# Minibinder design against a Pseudomonas DUF3077 domain-containing protein

The target is a DUF3077 domain-containing protein from Pseudomonas, and the sequence used may cover just one domain of it.

Target sequence: MNRLPSTETAAVPFTDGLFSVCPGADVSDALEHASNILGCMHELTITVSESERPGVEVFAIQYLNEMAKALVDSAVQGMLARGRGR

The site is mostly helical. It takes in the target's helix from V27 to S49, the loop from S51 to G55, and the helical stretch from V58 to M79. Nonpolar residues such as L31, L38, M41 and V72 lie among polar ones such as H42, T45, N65 and K69. The binder is a 69-residue minibinder that meets this surface with two helices.

Starting binder sequence: SKEELIEKARKLIEEVNEKGKESEKVLKDADGQEAVVEAIASQKSKSSEIASTLEEIIGLLQALIAALN

Every structure and outcome here is computed, and none rests on a binding measurement. Each candidate is made from the best design so far, called the parent, and compared with it. Replacements always refer to binder residues.

Candidate 1. Q43A and Q62K, both in helix 2, together come out ahead in the prediction. Binder Q43 lies against target V58, while the shorter alanine only grazes target V48. Binder Q62 hydrogen-bonds to target S35, which the lysine hardly reaches. In helix 1, I6 gains contact with target V72, I13 makes a backbone hydrogen bond to target N65, and V16 rests against N65, although binder N17 loses its bond to that residue. The benefit may come from helix 1 settling differently, but neither replacement can be credited alone. Both are carried forward.

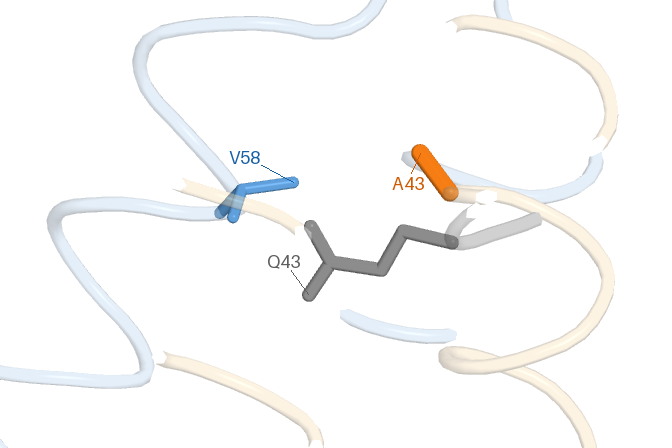
Q43A is shown near target V58, with the old side chain in gray, the new one in orange and target residues in blue. Dashes in these pictures mark polar contacts in a single prediction; a bond that most other predictions lack is treated as absent in the text.

Candidate 2. V16I, in helix 1, is disfavored by the calculation. Valine and isoleucine both lie against target N65, so the added carbon finds no new partner, and binder E14 loses a salt bridge to target K69. The extra bulk may nudge the helix out of position. V16 stays.

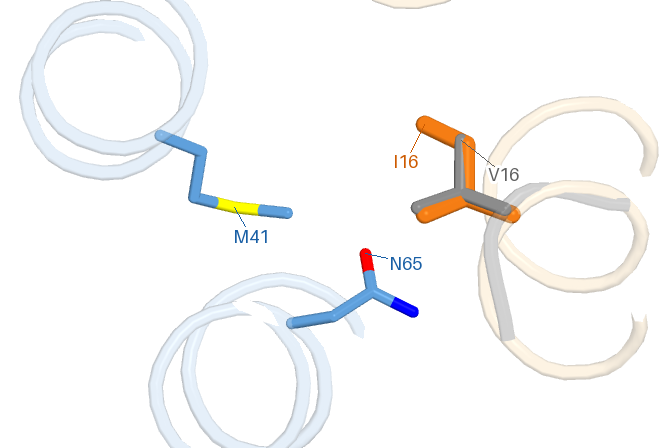
V16I is shown with target M41 and N65.

Candidate 3. E55N, in helix 2, leaves the prediction about level with the parent. Asparagine keeps the hydrogen bond to target H42 but lacks glutamate's packing against it, and binder I50 loses contact with target T45. A neutral hydrogen-bonding group appears to serve as well as a charged one here. The parent keeps E55.

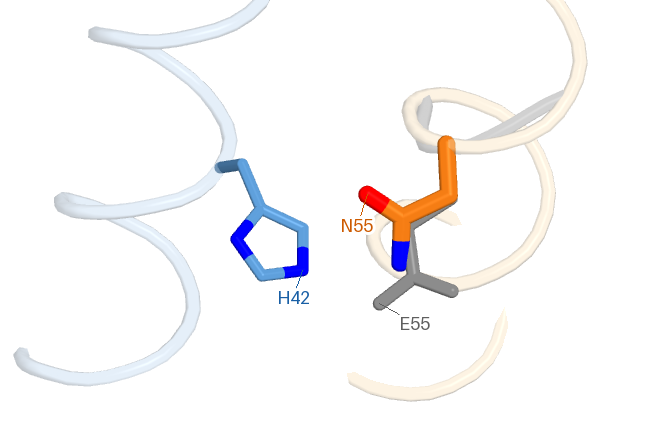
E55N is shown with target H42.

Candidate 4. I13Y, in helix 1, comes out far behind in the prediction. Isoleucine sits against target K69 and V72, and its backbone hydrogen-bonds to target N65. With tyrosine, the binder cannot be placed reliably, so its contacts are uncertain. A large ring with a polar tip probably does not fit the space that isoleucine fills. I13 is retained.

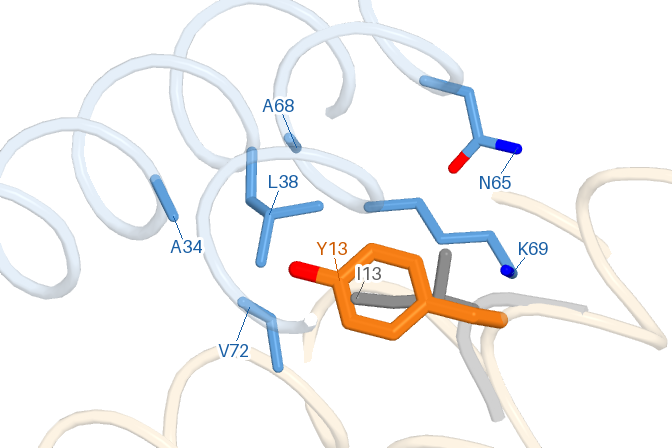
I13Y is shown among target A34, L38, N65, A68, K69 and V72.

Candidate 5. The calculation disfavors L27F, in helix 1. Leucine rests on target V58, whereas the ring lies against target P54, G55 and F59. Binder I13 and V16 lose their contacts with target N65, and binder S47 trades its hydrogen bond to the backbone of target T45 for simple packing. The new contacts apparently do not make up for leaving V58 and disturbing the rest of the interface. L27 stays.

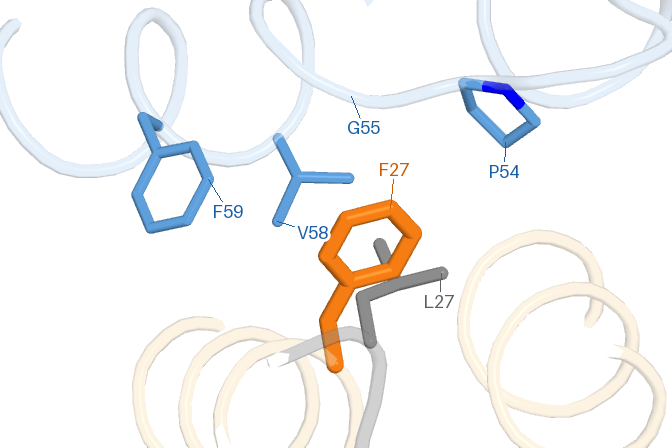
L27F is shown with target P54, G55, V58 and F59.

Candidate 6. S23L, in helix 1, is strongly disfavored by the calculation. Serine only brushes target V58, while leucine packs against it, and binder L27 gains target P54. However, binder N17 loses its hydrogen bond to target Q62, and binder A51 comes away from target T45. Pairing leucine with valine looks attractive, but in a narrow gap the larger side chain may act as a wedge. It is not kept.

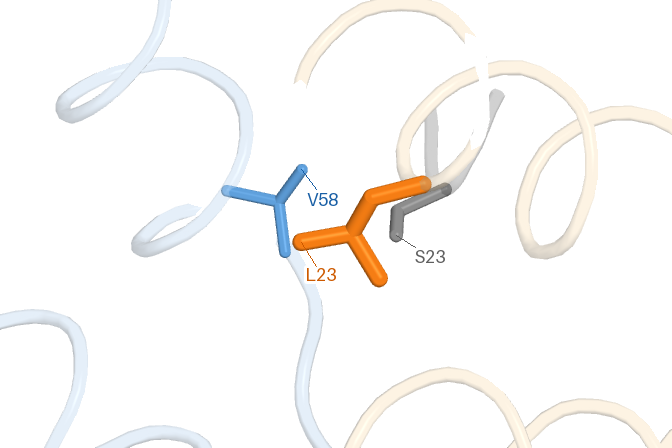
S23L is shown with target V58.

Candidate 7. With A51K, in helix 2, the design comes out ahead in the prediction. Alanine reaches only target T45, while lysine lies across target H42, T45 and I46. Binder K44 loses contact with target S49. No salt bridge appears, so the gain plausibly comes from lysine's carbon chain covering the surface while its charged end can stay in water. K51 joins the parent.

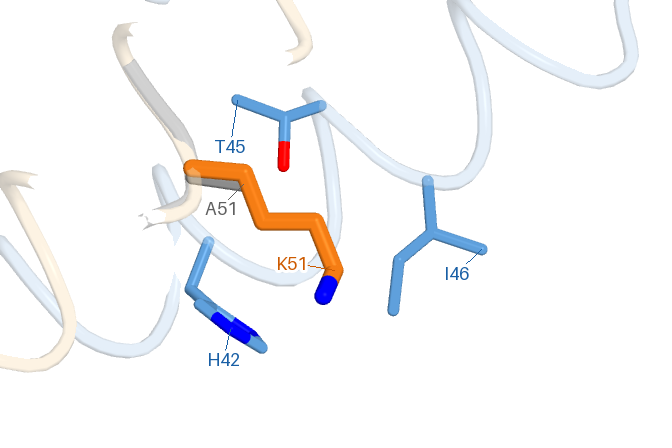
A51K is shown with target H42, T45 and I46.

Candidate 8. I58L, in helix 2, makes no appreciable difference to the prediction. Leucine keeps isoleucine's contact with target L38 and adds target S35 and G39. Meanwhile, binder I57 loses L38 and binder L61 loses target V72. Moving the side chain's branch seems to redistribute the packing without improving it, and I58 remains.

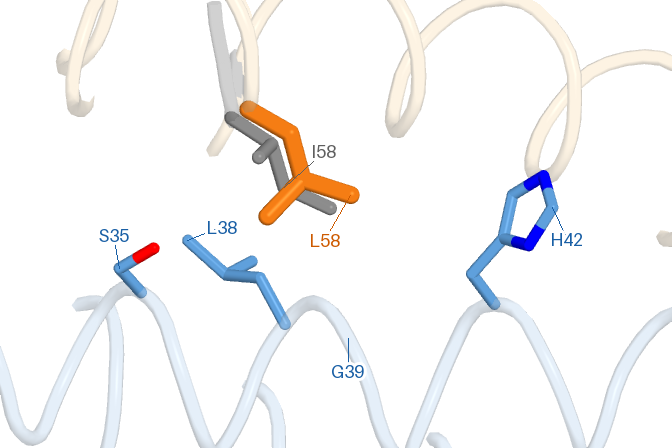
I58L is shown with target S35, L38, G39 and H42.

Candidate 9. N17E, in helix 1, is favored by the calculation. The parent's asparagine hydrogen-bonds to target Q62, whereas glutamate forms a salt bridge with target K69. No other contact changes, which suggests that a longer, negatively charged side chain suits the nearby lysine. E17 is carried forward.

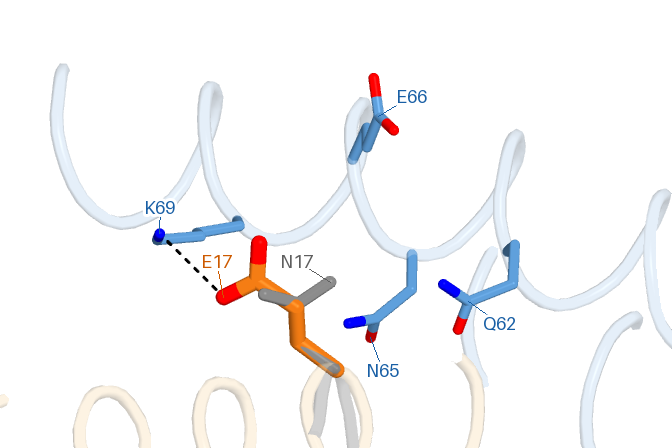
N17E is shown with target Q62, N65, E66 and K69.

Candidate 10. L54M, in helix 2, puts the design far behind in the prediction. Both side chains pack against target L38, M41 and H42. Methionine also reaches target T45, which binder K51 no longer touches. That small exchange does not explain so large a drop, though leucine's compact, branched shape may fit better than a long, flexible chain. L54 is retained.

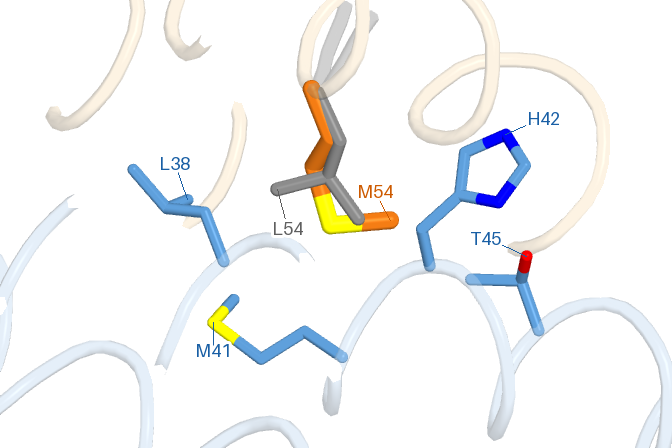
L54M is shown with target L38, M41, H42 and T45.

Candidate 11. E24K in helix 1 and K51L in helix 2 together come out behind in the prediction. Binder position 24 still touches target F59, and position 51 still covers target H42, T45 and I46. Binder E17 gains target N65, and binder K44 and S47 gain target S49. Against that, binder I13 and V16 lose N65, and binder K28 loses F59. Either the charge reversal or the swap to a nonpolar residue could be responsible, and neither is kept.

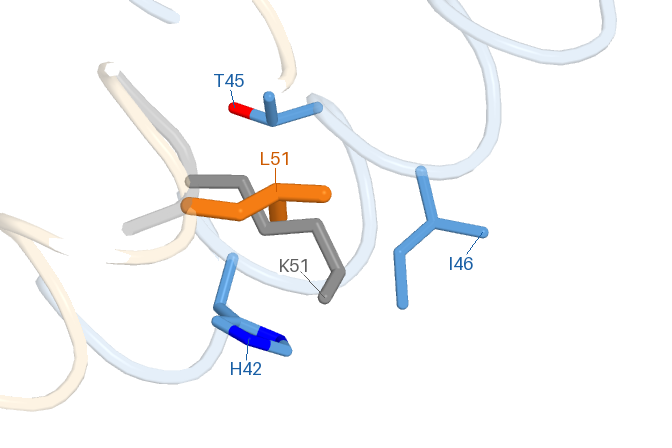
K51L is shown with target H42, T45 and I46.

Candidate 12. The calculation disfavors I57L, in helix 2. Both isomers touch target L38. Binder L61 gains L38 and binder L68 gains target M79, but I6 and R10 in helix 1 both lose target V72. The change of shape may shift how the binder's helices sit together, at the expense of helix 1. I57 stays.

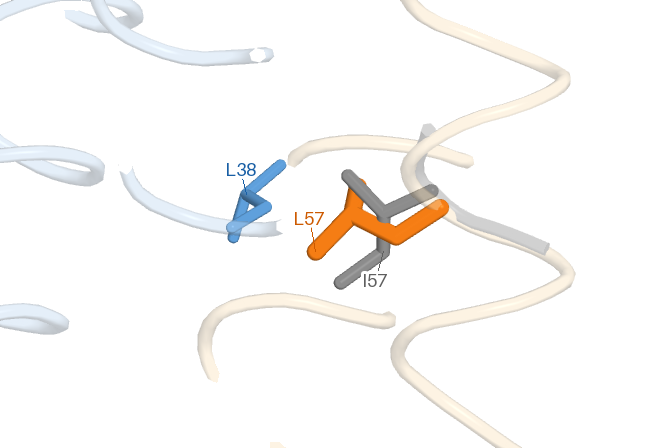
I57L is shown with target L38.

Candidate 13. I58M, in helix 2, comes out about even in the prediction. Methionine preserves the contact with target L38 and extends to target H42. Since leucine also makes little difference, this position seems to accept several medium-sized nonpolar shapes that cover L38. The parent is unchanged.

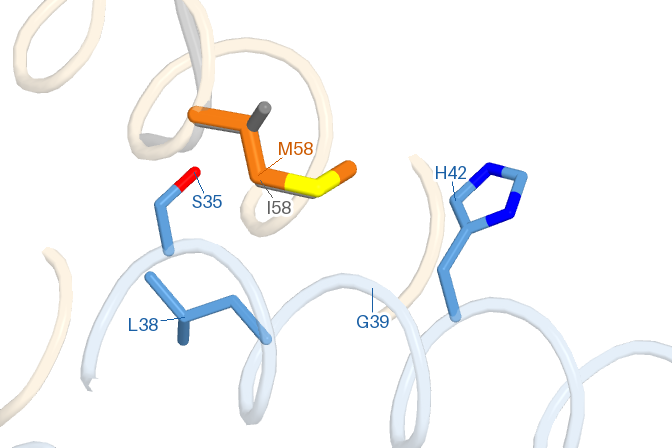
I58M is shown with target S35, L38, G39 and H42.

Candidate 14. G20H, in helix 1, is heavily disfavored by the calculation. Glycine makes only glancing contact with target V58 and Q62. Histidine packs against these and target I61, and hydrogen-bonds to the backbone of V58. Binder K44 moves from target P54 to S49, and binder K51 loses target T45. Despite its new contacts, the ring probably crowds a spot where glycine lets the helices approach closely. G20 is retained.

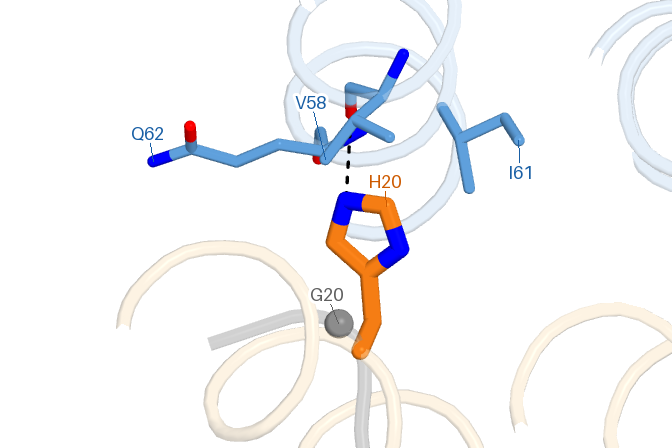
G20H is shown with target V58, I61 and Q62.

Candidate 15. K51R and L61A, both in helix 2, together fall far behind in the prediction. Arginine keeps target H42 and T45 and hydrogen-bonds to the side chain and backbone of T45, but gives up target I46. Binder L61 packs against target A34, S35 and V72, whereas alanine scarcely reaches S35. Binder I6 also loses V72. A cavity left by the leucine is a plausible cause, but the replacements are not tested separately. Both are dropped.

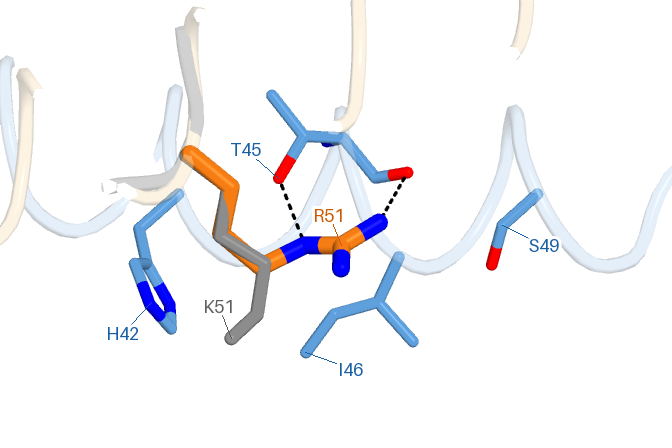
K51R is shown with target H42, T45, I46 and S49.

Candidate 16. S47F, in helix 2, is neither favored nor disfavored by the calculation. Serine touches target V48 and hydrogen-bonds to the backbone of target T45. Phenylalanine gives up that bond, keeps V48 and adds target V58 and I61. Binder R10, K44 and I50 lose target V72, P54 and T45, respectively. The added nonpolar packing seems to be offset by these losses, and S47 stays.

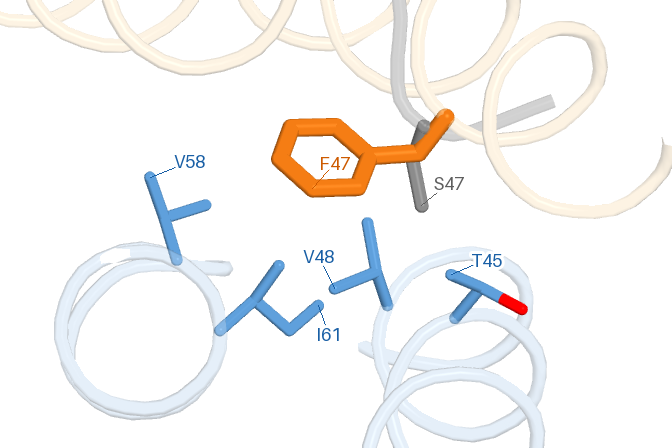
S47F is shown with target T45, V48, V58 and I61.

Candidate 17. L68F, at the end of helix 2, leaves the prediction essentially unchanged. Leucine only skims target V27, S28 and L31. Phenylalanine packs against them and target M79, which binder E3 now also touches. There is room for a ring, but contacts at this edge of the interface may count for little. The parent keeps L68.

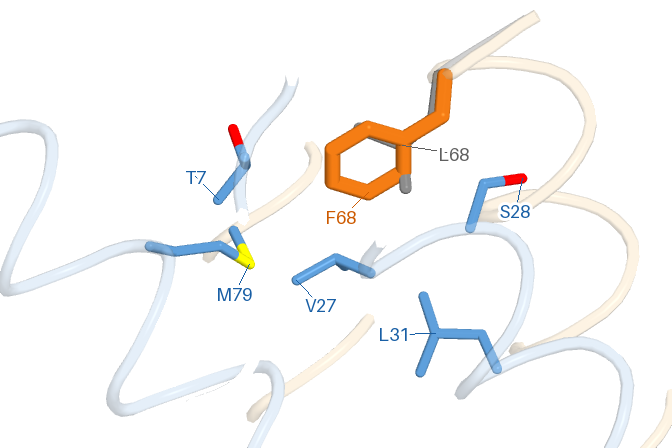
L68F is shown with target T7, V27, S28, L31 and M79.

Candidate 18. L27M, in helix 1, comes out behind in the prediction. Methionine leaves target V58 and only grazes target P54 and G55. Phenylalanine at this position also loses V58 and is also disfavored, so leucine's fit against that valine probably matters. L27 stays.

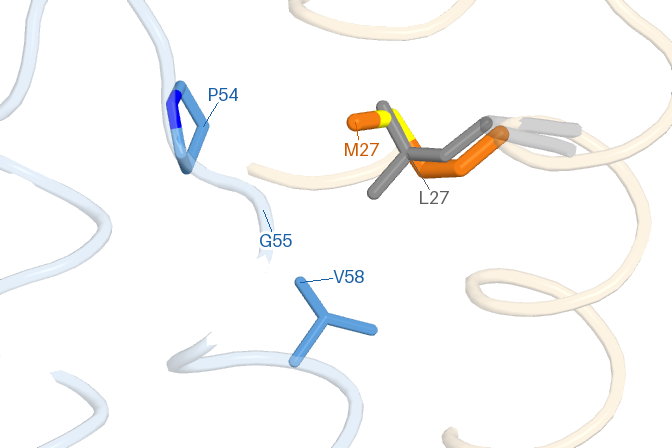
L27M is shown with target P54, G55 and V58.

The best design overall is candidate 9, which carries N17E, Q43A, A51K and Q62K. It comes out far ahead of the starting design in the prediction, and its interface is modelled with confidence.

Final binder sequence: SKEELIEKARKLIEEVEEKGKESEKVLKDADGQEAVVEAIASAKSKSSEIKSTLEEIIGLLKALIAALN

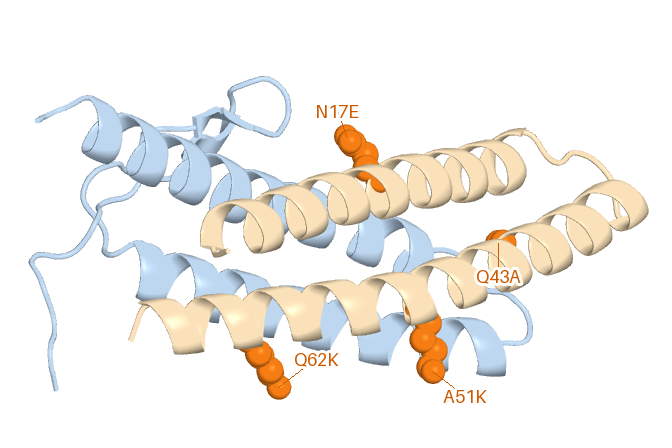
The final complex is shown with the target in pale blue, the binder in pale orange and the side chains that differ from the start as orange spheres.

The predictions favor a binder that covers the target's nonpolar surface with closely fitting aliphatic side chains. Binder L54 and I57 sit on target L38, binder I6, I13 and L61 on target V72, and binder L27 on target V58. Binder L64 and I65 cover target L31, though they are not varied here. Shape matters at positions 13, 16, 27, 54 and 57, where every replacement tried is disfavored. Position 58 accepts isoleucine, leucine or methionine.

Around this core, the calculation favors glutamate at binder position 17 to pair with target K69, and lysine over alanine at position 51 to cover target H42, T45 and I46. Glutamate or asparagine at position 55 can hydrogen-bond to target H42. Alanine at 43 and lysine at 62 are supported only as a pair.

The predictions argue most strongly against a large ring at binder position 13, methionine at 54, and bulk at 20 and 23, where small residues face target V58. They also strongly disfavor L61A combined with K51R. Rings at 47 and 68 are tolerated without benefit, so added contacts alone are a poor guide to predicted binding.